# Designing a nanobody against FliS

A lone tryptophan sits among the helices of FliS, a flagellar secretion chaperone from Burkholderiales, and forms part of the site studied here. Every structure and outcome below is a computational prediction, and none comes from an assay.

Target sequence: MFAPFRSQASAYGRVQVETSVSTADPHALVLMLFDGALSAIATARGALQRQDIEAKGHSIGKAVRIVEEGLRGGLNPAGGELASNLNNLYVYINGRLTHANLRNDDAALQECHDLLSGLRDAWTRMQTPQQNAA

Starting nanobody: QVQLVESGGGVVQPGRSLRLSCAASGFTFRIGAMGWYRQAPGKQRELVARIVDVIDSTNYADSVKGRFTISRDNSKNTMYLQMNSLKPEDTAVYYCAAFRVGILGPAEIYWGQGTQVTVSS

The predicted pose of the binder on its target:
Amino acid sequence: MFAPFRSQASAYGRVQVETSVSTADPHALVLMLFDGALSAIATARGALQRQDIEAKGHSIGKAVRIVEEGLRGGLNPAGGELASNLNNLYVYINGRLTHANLRNDDAALQECHDLLSGLRDAWTRMQTPQQNAA
Amino acid sequence: QVQLVESGGGVVQPGRSLRLSCAASGFTFRIGAMGWYRQAPGKQRELVARIVDVIDSTNYADSVKGRFTISRDNSKNTMYLQMNSLKPEDTAVYYCAAFRVGILGPAEIYWGQGTQVTVSS
């Protein structure tokens, strides 16, 4: 599942000098997407546990939107085979989230959370070292 | 071809309000972030406000928090900055910026031409 992102995912050298101010860091934006999706899944699991089906569905919908529009939509096609493999993984994750919503399947939610958490950890490791002067 | 066009700048007295608009064309903002930056004469460009719509996230510089509000109308592909309780230190050229998130590749940053805001008696 994990692939080295170090040479491709670093936005450090490709974000112009404007990133030297206290601005949105492209690497941090991707971390925000992962955190948002993970938080939405966690919220859905809590809602499912208390049998709040409406809240569960809303939270799963939010997770799907973040994965589809943020993580999958943000993939650069120039990332080659790795980008293609990640795209397919996000399609899989969205399918599992949709299944979990339909079937109230907590195990599917846990699976998606674990996959996204692993991807987030890999993304975090690719940021090091970072030069972002304040 | 991506274009960001700011409007709504002008000269106002301290304590008054202005609303800036940034109209985008040739760019879809579904998967990125947008923001307002400002640059006073002789100073570096600084972030004023940022919105990441897909996760309902906004962020503000401390100097404008509580006075400025960023918002976005996706149907008009337009971002806004409502600036209340303006102070002379808010005087600057204000720039709209759009960021396309780049995963496994370069992030893209697009800038508008800027609109002047002058706050003086």
């Amino acid at each position: 599942m994990f692939a080295p992102f170090r040479s491709q995912a670093s936005a450090y050298g490709r974000v112009q000098v404007e990133t030297s101010v206290s601005t949105a860091d492209p690497h941090a934006l991707v971390l925000m997407l992962f955190d948002g999706a993970l938080s939405a899944i966690a919220t859905a699991r809590g809602a499912l546990q208390r049998q709040d089906i409406e809240a569960k569905g809303h939270s799963i919908g939010k997770a799907v939107r973040i994965v589809e529009e943020g993580l999958r939509g943000g993939l650069n096609p120039a990332g080659g085979e790795l980008a293609s493999n990640l795209n397919n993984l996000y399609v899989y994750i969205n399918g599992r989230l949709t299944h979990a919503n339909l079937r109230n399947d907590d195990a599917a939610l846990q699976e998606c959370h674990d996959l996204l958490s692993g991807l987030r950890d890999a993304w975090t490791r690719m940021q090091t070292p970072q030069q972002n002067a304040a | 071809q991506v274009q960001l066009v700011e409007s709504g700048g002008g000269v106002v007295q301290p304590g008054r309000s202005l609303r800036l608009s940034c109209a985008a064309s040739g760019f879809t903002f579904r998967i990125g972030a947008m923001g307002w930056y400002r640059q006073a004469p002789g100073k570096q460009r600084e972030l004023v406000a940022r919105i990441v719509d897909v996760i309902d996230s906004t962020n503000y510089a401390d100097s404008v928090k509580g006075r400025f509000t960023i918002s976005r109308d996706n149907s008009k592909n337009t971002m806004y900055l409502q600036m209340n309780s303006l102070k002379p230190e808010d005087t600057a050229v204000y720039y709209c910026a759009a960021f396309r998130v780049g995963i496994l590749g370069p992030a893209e940053i697009y800038w508008g031409q800027g609109t002047q805001v002058t706050v003086s008696s």

Numbering runs sequentially along each chain, not by an antibody scheme, and all mutations are in the binder. At the start, binder I103 in the CDR3 loop lies against target W123 and nearby hydrophobic residues, while CDR1 and CDR2 reach target E69 and R65. This nanobody is the first working design.

## 1. R50M

When R50M is applied, binding should weaken. The CDR2 arginine rests against target M32, whereas the variant cannot be placed reliably. Methionine keeps a long side chain but gives up charge and hydrogen-bond donors, which may matter in ways the contacts do not show.

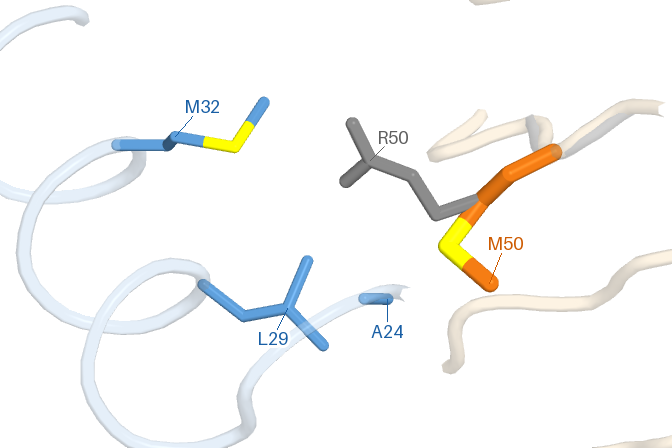
R50M, overlaid on the earlier pose, with the old side chain gray, the new one orange and target A24, L29 and M32 blue. Dashes in these pictures mark polar contacts in a single prediction; only those that persist from model to model count as bonds in the text.

## 2. A107D

Predicted engagement of the target by the A107D variant wanes. The CDR3 alanine sits against target P26, and with aspartate no dependable binding mode emerges. A carboxylate held close to the backbone may be hard to accommodate beside the nonpolar proline ring.

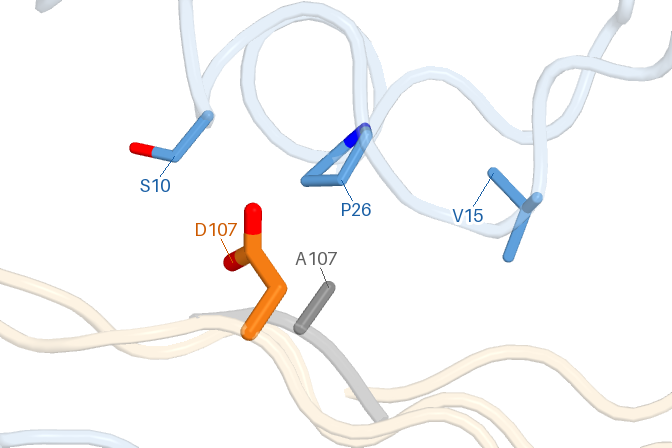
A107D with target S10, V15 and P26.

## 3. V52T

V52T lowers this binder's predicted affinity. The CDR2 valine grazes target L29 and M32, and the variant's placement is uncertain. Threonine has nearly the same shape, so the likely problem is a hydroxyl in hydrophobic surroundings.

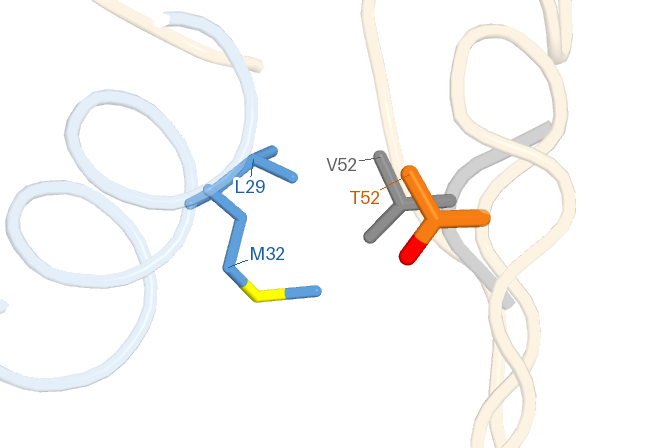
V52T with target L29 and M32.

## 4. I31S+A107E

When I31S+A107E is modeled, the complex is about as stable as before, and the pair is not kept. In CDR1, isoleucine's packing against target E69 and G73 gives way to serine's light contact with E69 and G70. The CDR3 glutamate still meets target P26, perhaps because it carries its charge farther out than aspartate can.

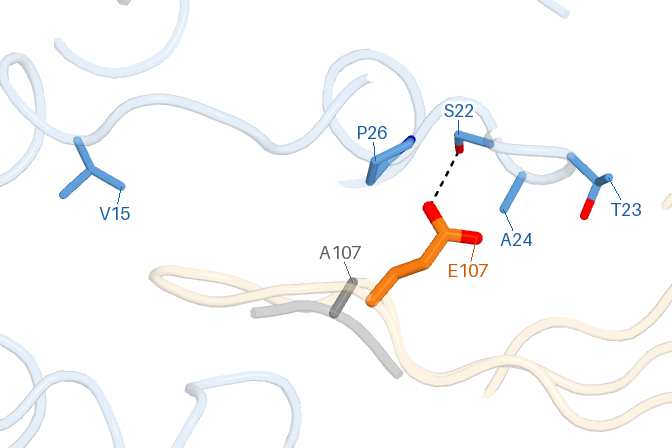
A107E with target V15, S22, T23, A24 and P26.

## 5. S57K+G102E

S57K+G102E is predicted to be detrimental to binding. In the working design, CDR2 S57 skims target M32, and CDR3 G102 skims target G74 and W123. The variant finds no convincing placement. Either large, charged replacement could be responsible.

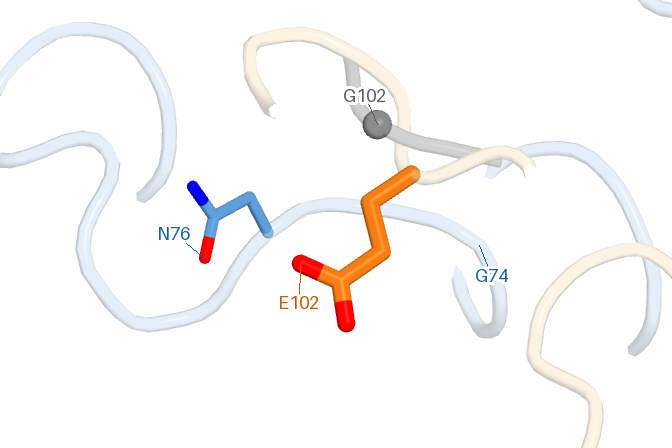
G102E with target G74 and N76.

## 6. I31N+F99L

With I31N+F99L, binding is expected to strengthen. CDR3 F99 has no consistent target contact, but leucine settles against target A24, P26 and L29. Meanwhile, the CDR1 asparagine only brushes target E69 and G73, where isoleucine fits closely. The new hydrophobic packing is a plausible explanation, though neither mutation is tested alone. Both enter the working design.

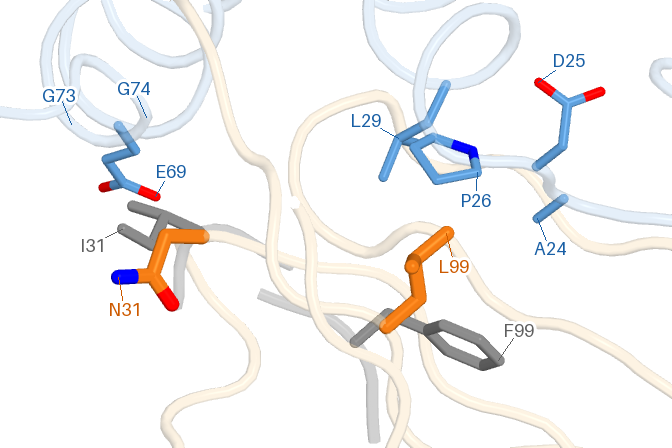
I31N+F99L with target A24, P26, L29, E69 and G73.

## 7. R30S

Computed engagement by the R30S variant stays about the same. Arginine and serine both lie against target E69, which suggests that this CDR1 position does not need a positive charge. The working design retains arginine.

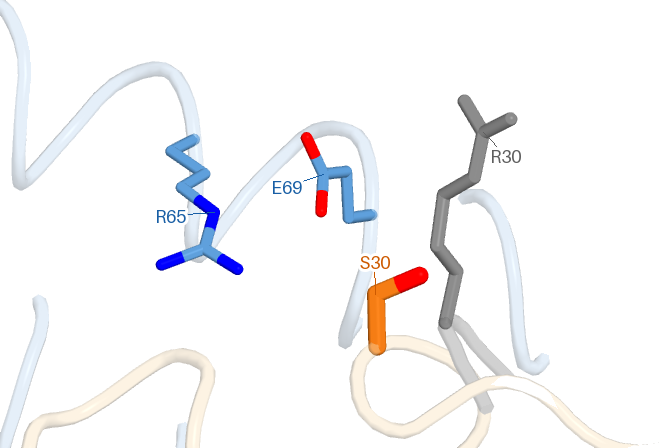
R30S with target R65 and E69.

## 8. V52A

V52A reduces predicted affinity. Valine now sits firmly against target L29, which alanine hardly reaches. Binder V54 trades target I66 for E69, binder R30 leaves E69, and binder D53 loses its salt bridge to target R65. Together with the threonine result, this suggests that valine's nonpolar bulk helps position CDR2.

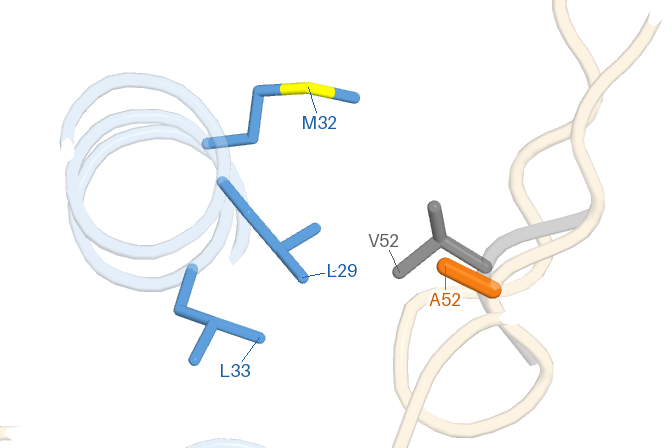
V52A with target L29, M32 and L33.

## 9. R30S+L99I

Modeling R30S+L99I leaves the complex essentially unaffected, so the working design stands. Serine makes only glancing contact with target E69 and G70. Isoleucine keeps target L29 but drops A24 and P26, and binder R50 also loses target A24. The thinner contacts do not explain the unchanged outcome.

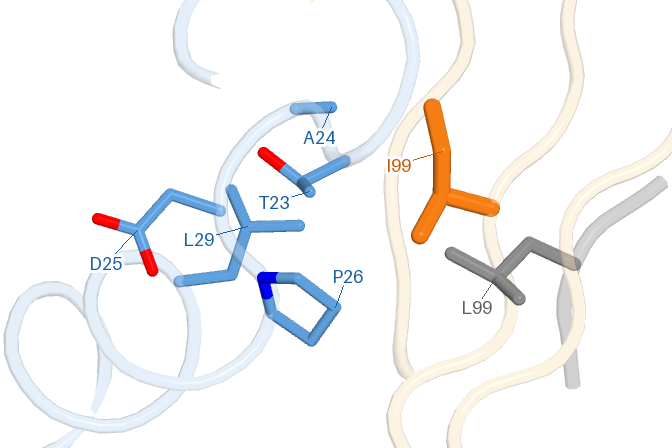
L99I with target A24, P26 and L29.

## 10. T28I+R30S

Relative to the working design, T28I+R30S is predicted to benefit binding. Serine preserves the packing against target E69 and adds a hydrogen bond to it. CDR1 position 28 has no lasting target contact before or after. Since R30S alone is neutral, T28I may help indirectly, perhaps by shaping the loop that presents the serine. Both are carried forward.

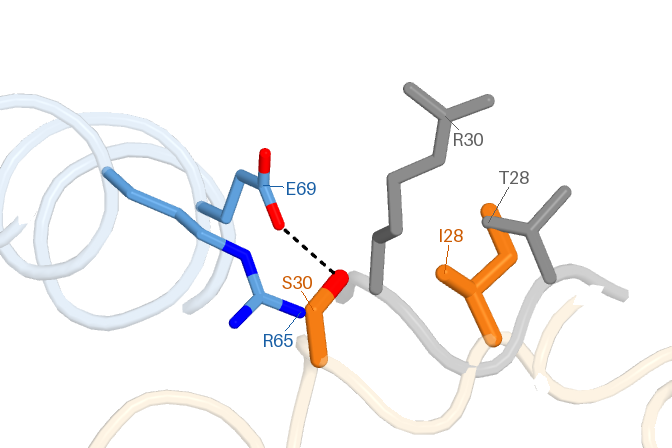
T28I+R30S with target R65 and E69.

## 11. R50V+D56Q

When R50V+D56Q is applied, binding is expected to weaken sharply. In CDR2, arginine's faint contact with target M32 is replaced by valine packing against target V21, and glutamine loses aspartate's slight touch on target K62. The binder shifts: its N31 gains a hydrogen bond to the backbone of target G73, while its S30 loses the one to E69. Removing these charges may disturb the binder's seating, but their effects cannot be separated.

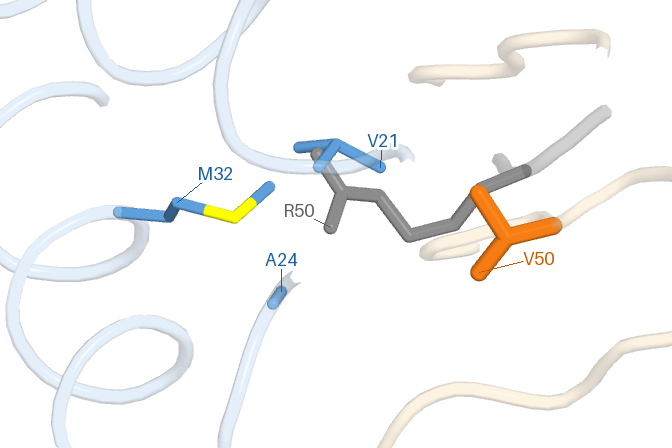
R50V with target V21, A24 and M32.

## 12. V52A+G102R

Predicted engagement by the V52A+G102R variant falls steeply. Alanine again loosens contact with target L29. Where glycine skims target G74 and W123, arginine lies against N76 and hydrogen-bonds to it. Binder N31, V101 and L104 also gain contacts with target G70, V30 and N76, respectively.

Against these gains, binder S30 and V54 lose their packing with target E69 and I66, and binder D53 loses its salt bridge to R65. The CDR2 losses echo V52A alone, although G102R may add to the damage.

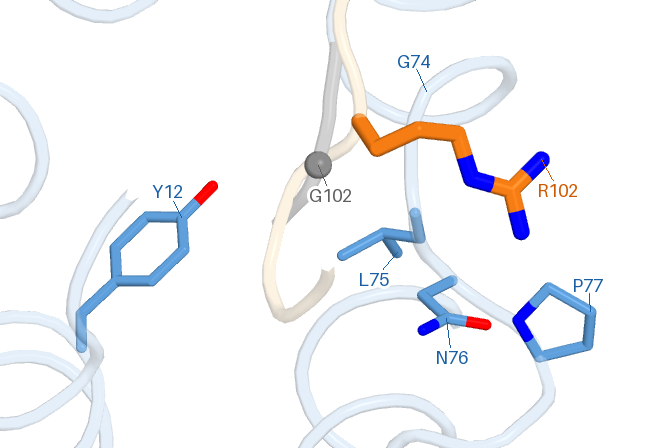
G102R with target G74, L75, N76 and P77.

## 13. V54L

V54L greatly raises predicted affinity. The CDR2 valine contacts target R65 and I66, and leucine keeps both while reaching L33 and E69. Its extra carbon appears to fill space between hydrophobic residues and the nonpolar stems of charged ones. The mutation joins the working design.

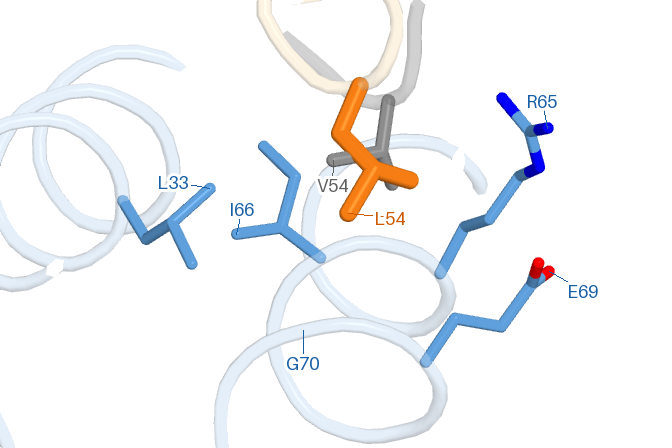
V54L with target L33, R65, I66 and E69.

## 14. L99Y+G105Y

When L99Y+G105Y is modeled, the complex is strongly destabilized. In CDR3, Y99 keeps target L29 but loses A24 and P26, while Y105 presses against target N76, which glycine only grazes. The binder moves, and its V52, L54 and V101 lose their packing with target L29, L33 and G74, respectively. One or both rings may be too bulky for the earlier fit.

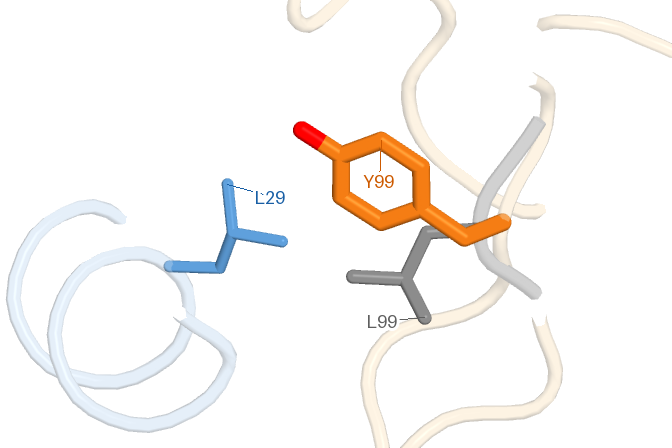
L99Y with target L29, the earlier binder overlaid on the new pose.

## 15. V101L

V101L is predicted to harm binding relative to the working design. The CDR3 valine contacts target L29, L33 and G74, whereas leucine meets L29 and V30 in a shifted pose. Binder V52, I55 and L104 lose their packing with target M32, L33 and L86, respectively. Here the extra carbon seems to displace a surface that already fits.

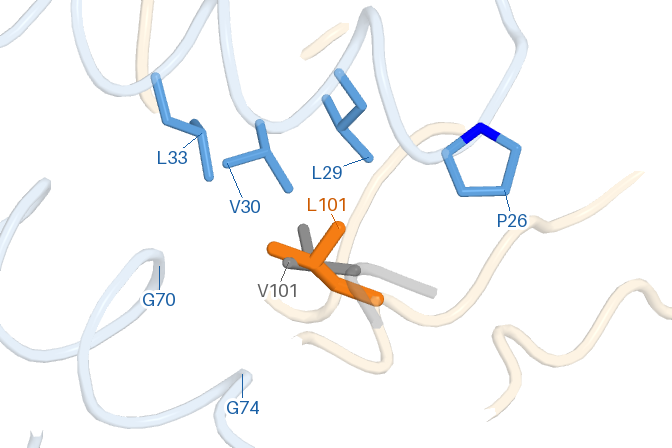
V101L with target L29, V30, L33 and G74.

## The resulting design

The best design is that of trial 13, which carries T28I+R30S+I31N+V54L+F99L. It is predicted to bind far better than the start, with a confidently modeled interface.

Final sequence: QVQLVESGGGVVQPGRSLRLSCAASGFIFSNGAMGWYRQAPGKQRELVARIVDLIDSTNYADSVKGRFTISRDNSKNTMYLQMNSLKPEDTAVYYCAALRVGILGPAEIYWGQGTQVTVSS

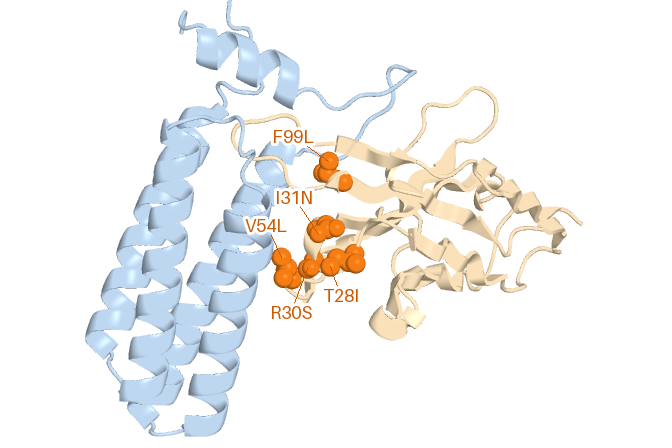
The final complex, with the target pale blue, the binder pale orange and the side chains changed from the start as orange spheres.

## What FliS wants from a binder

The predictions favor well-sized aliphatic side chains against the helical surface around target L29, M32, L33 and I66. On the binder, that means leucine at 54, valine at 52 and 101, and leucine or possibly isoleucine at 99. Binder I55, I103 and L104, never varied here, extend the hydrophobic interface, and I103 also forms backbone hydrogen bonds with target G74 and N76.

Polar partners surround this core. Binder S30, favored in company with I28, hydrogen-bonds to target E69, and binder D53 and D56 form salt bridges with target R65 and K62.

The predictions also favor keeping binder R50 and avoiding a smaller or polar residue at 52, leucine at 101 and aspartate at 107. Charges at 57 or 102 and tyrosines at 99 or 105 are suspect too, though they appear only in paired mutations. Added bulk is favored where it gains contacts while leaving the existing ones in place.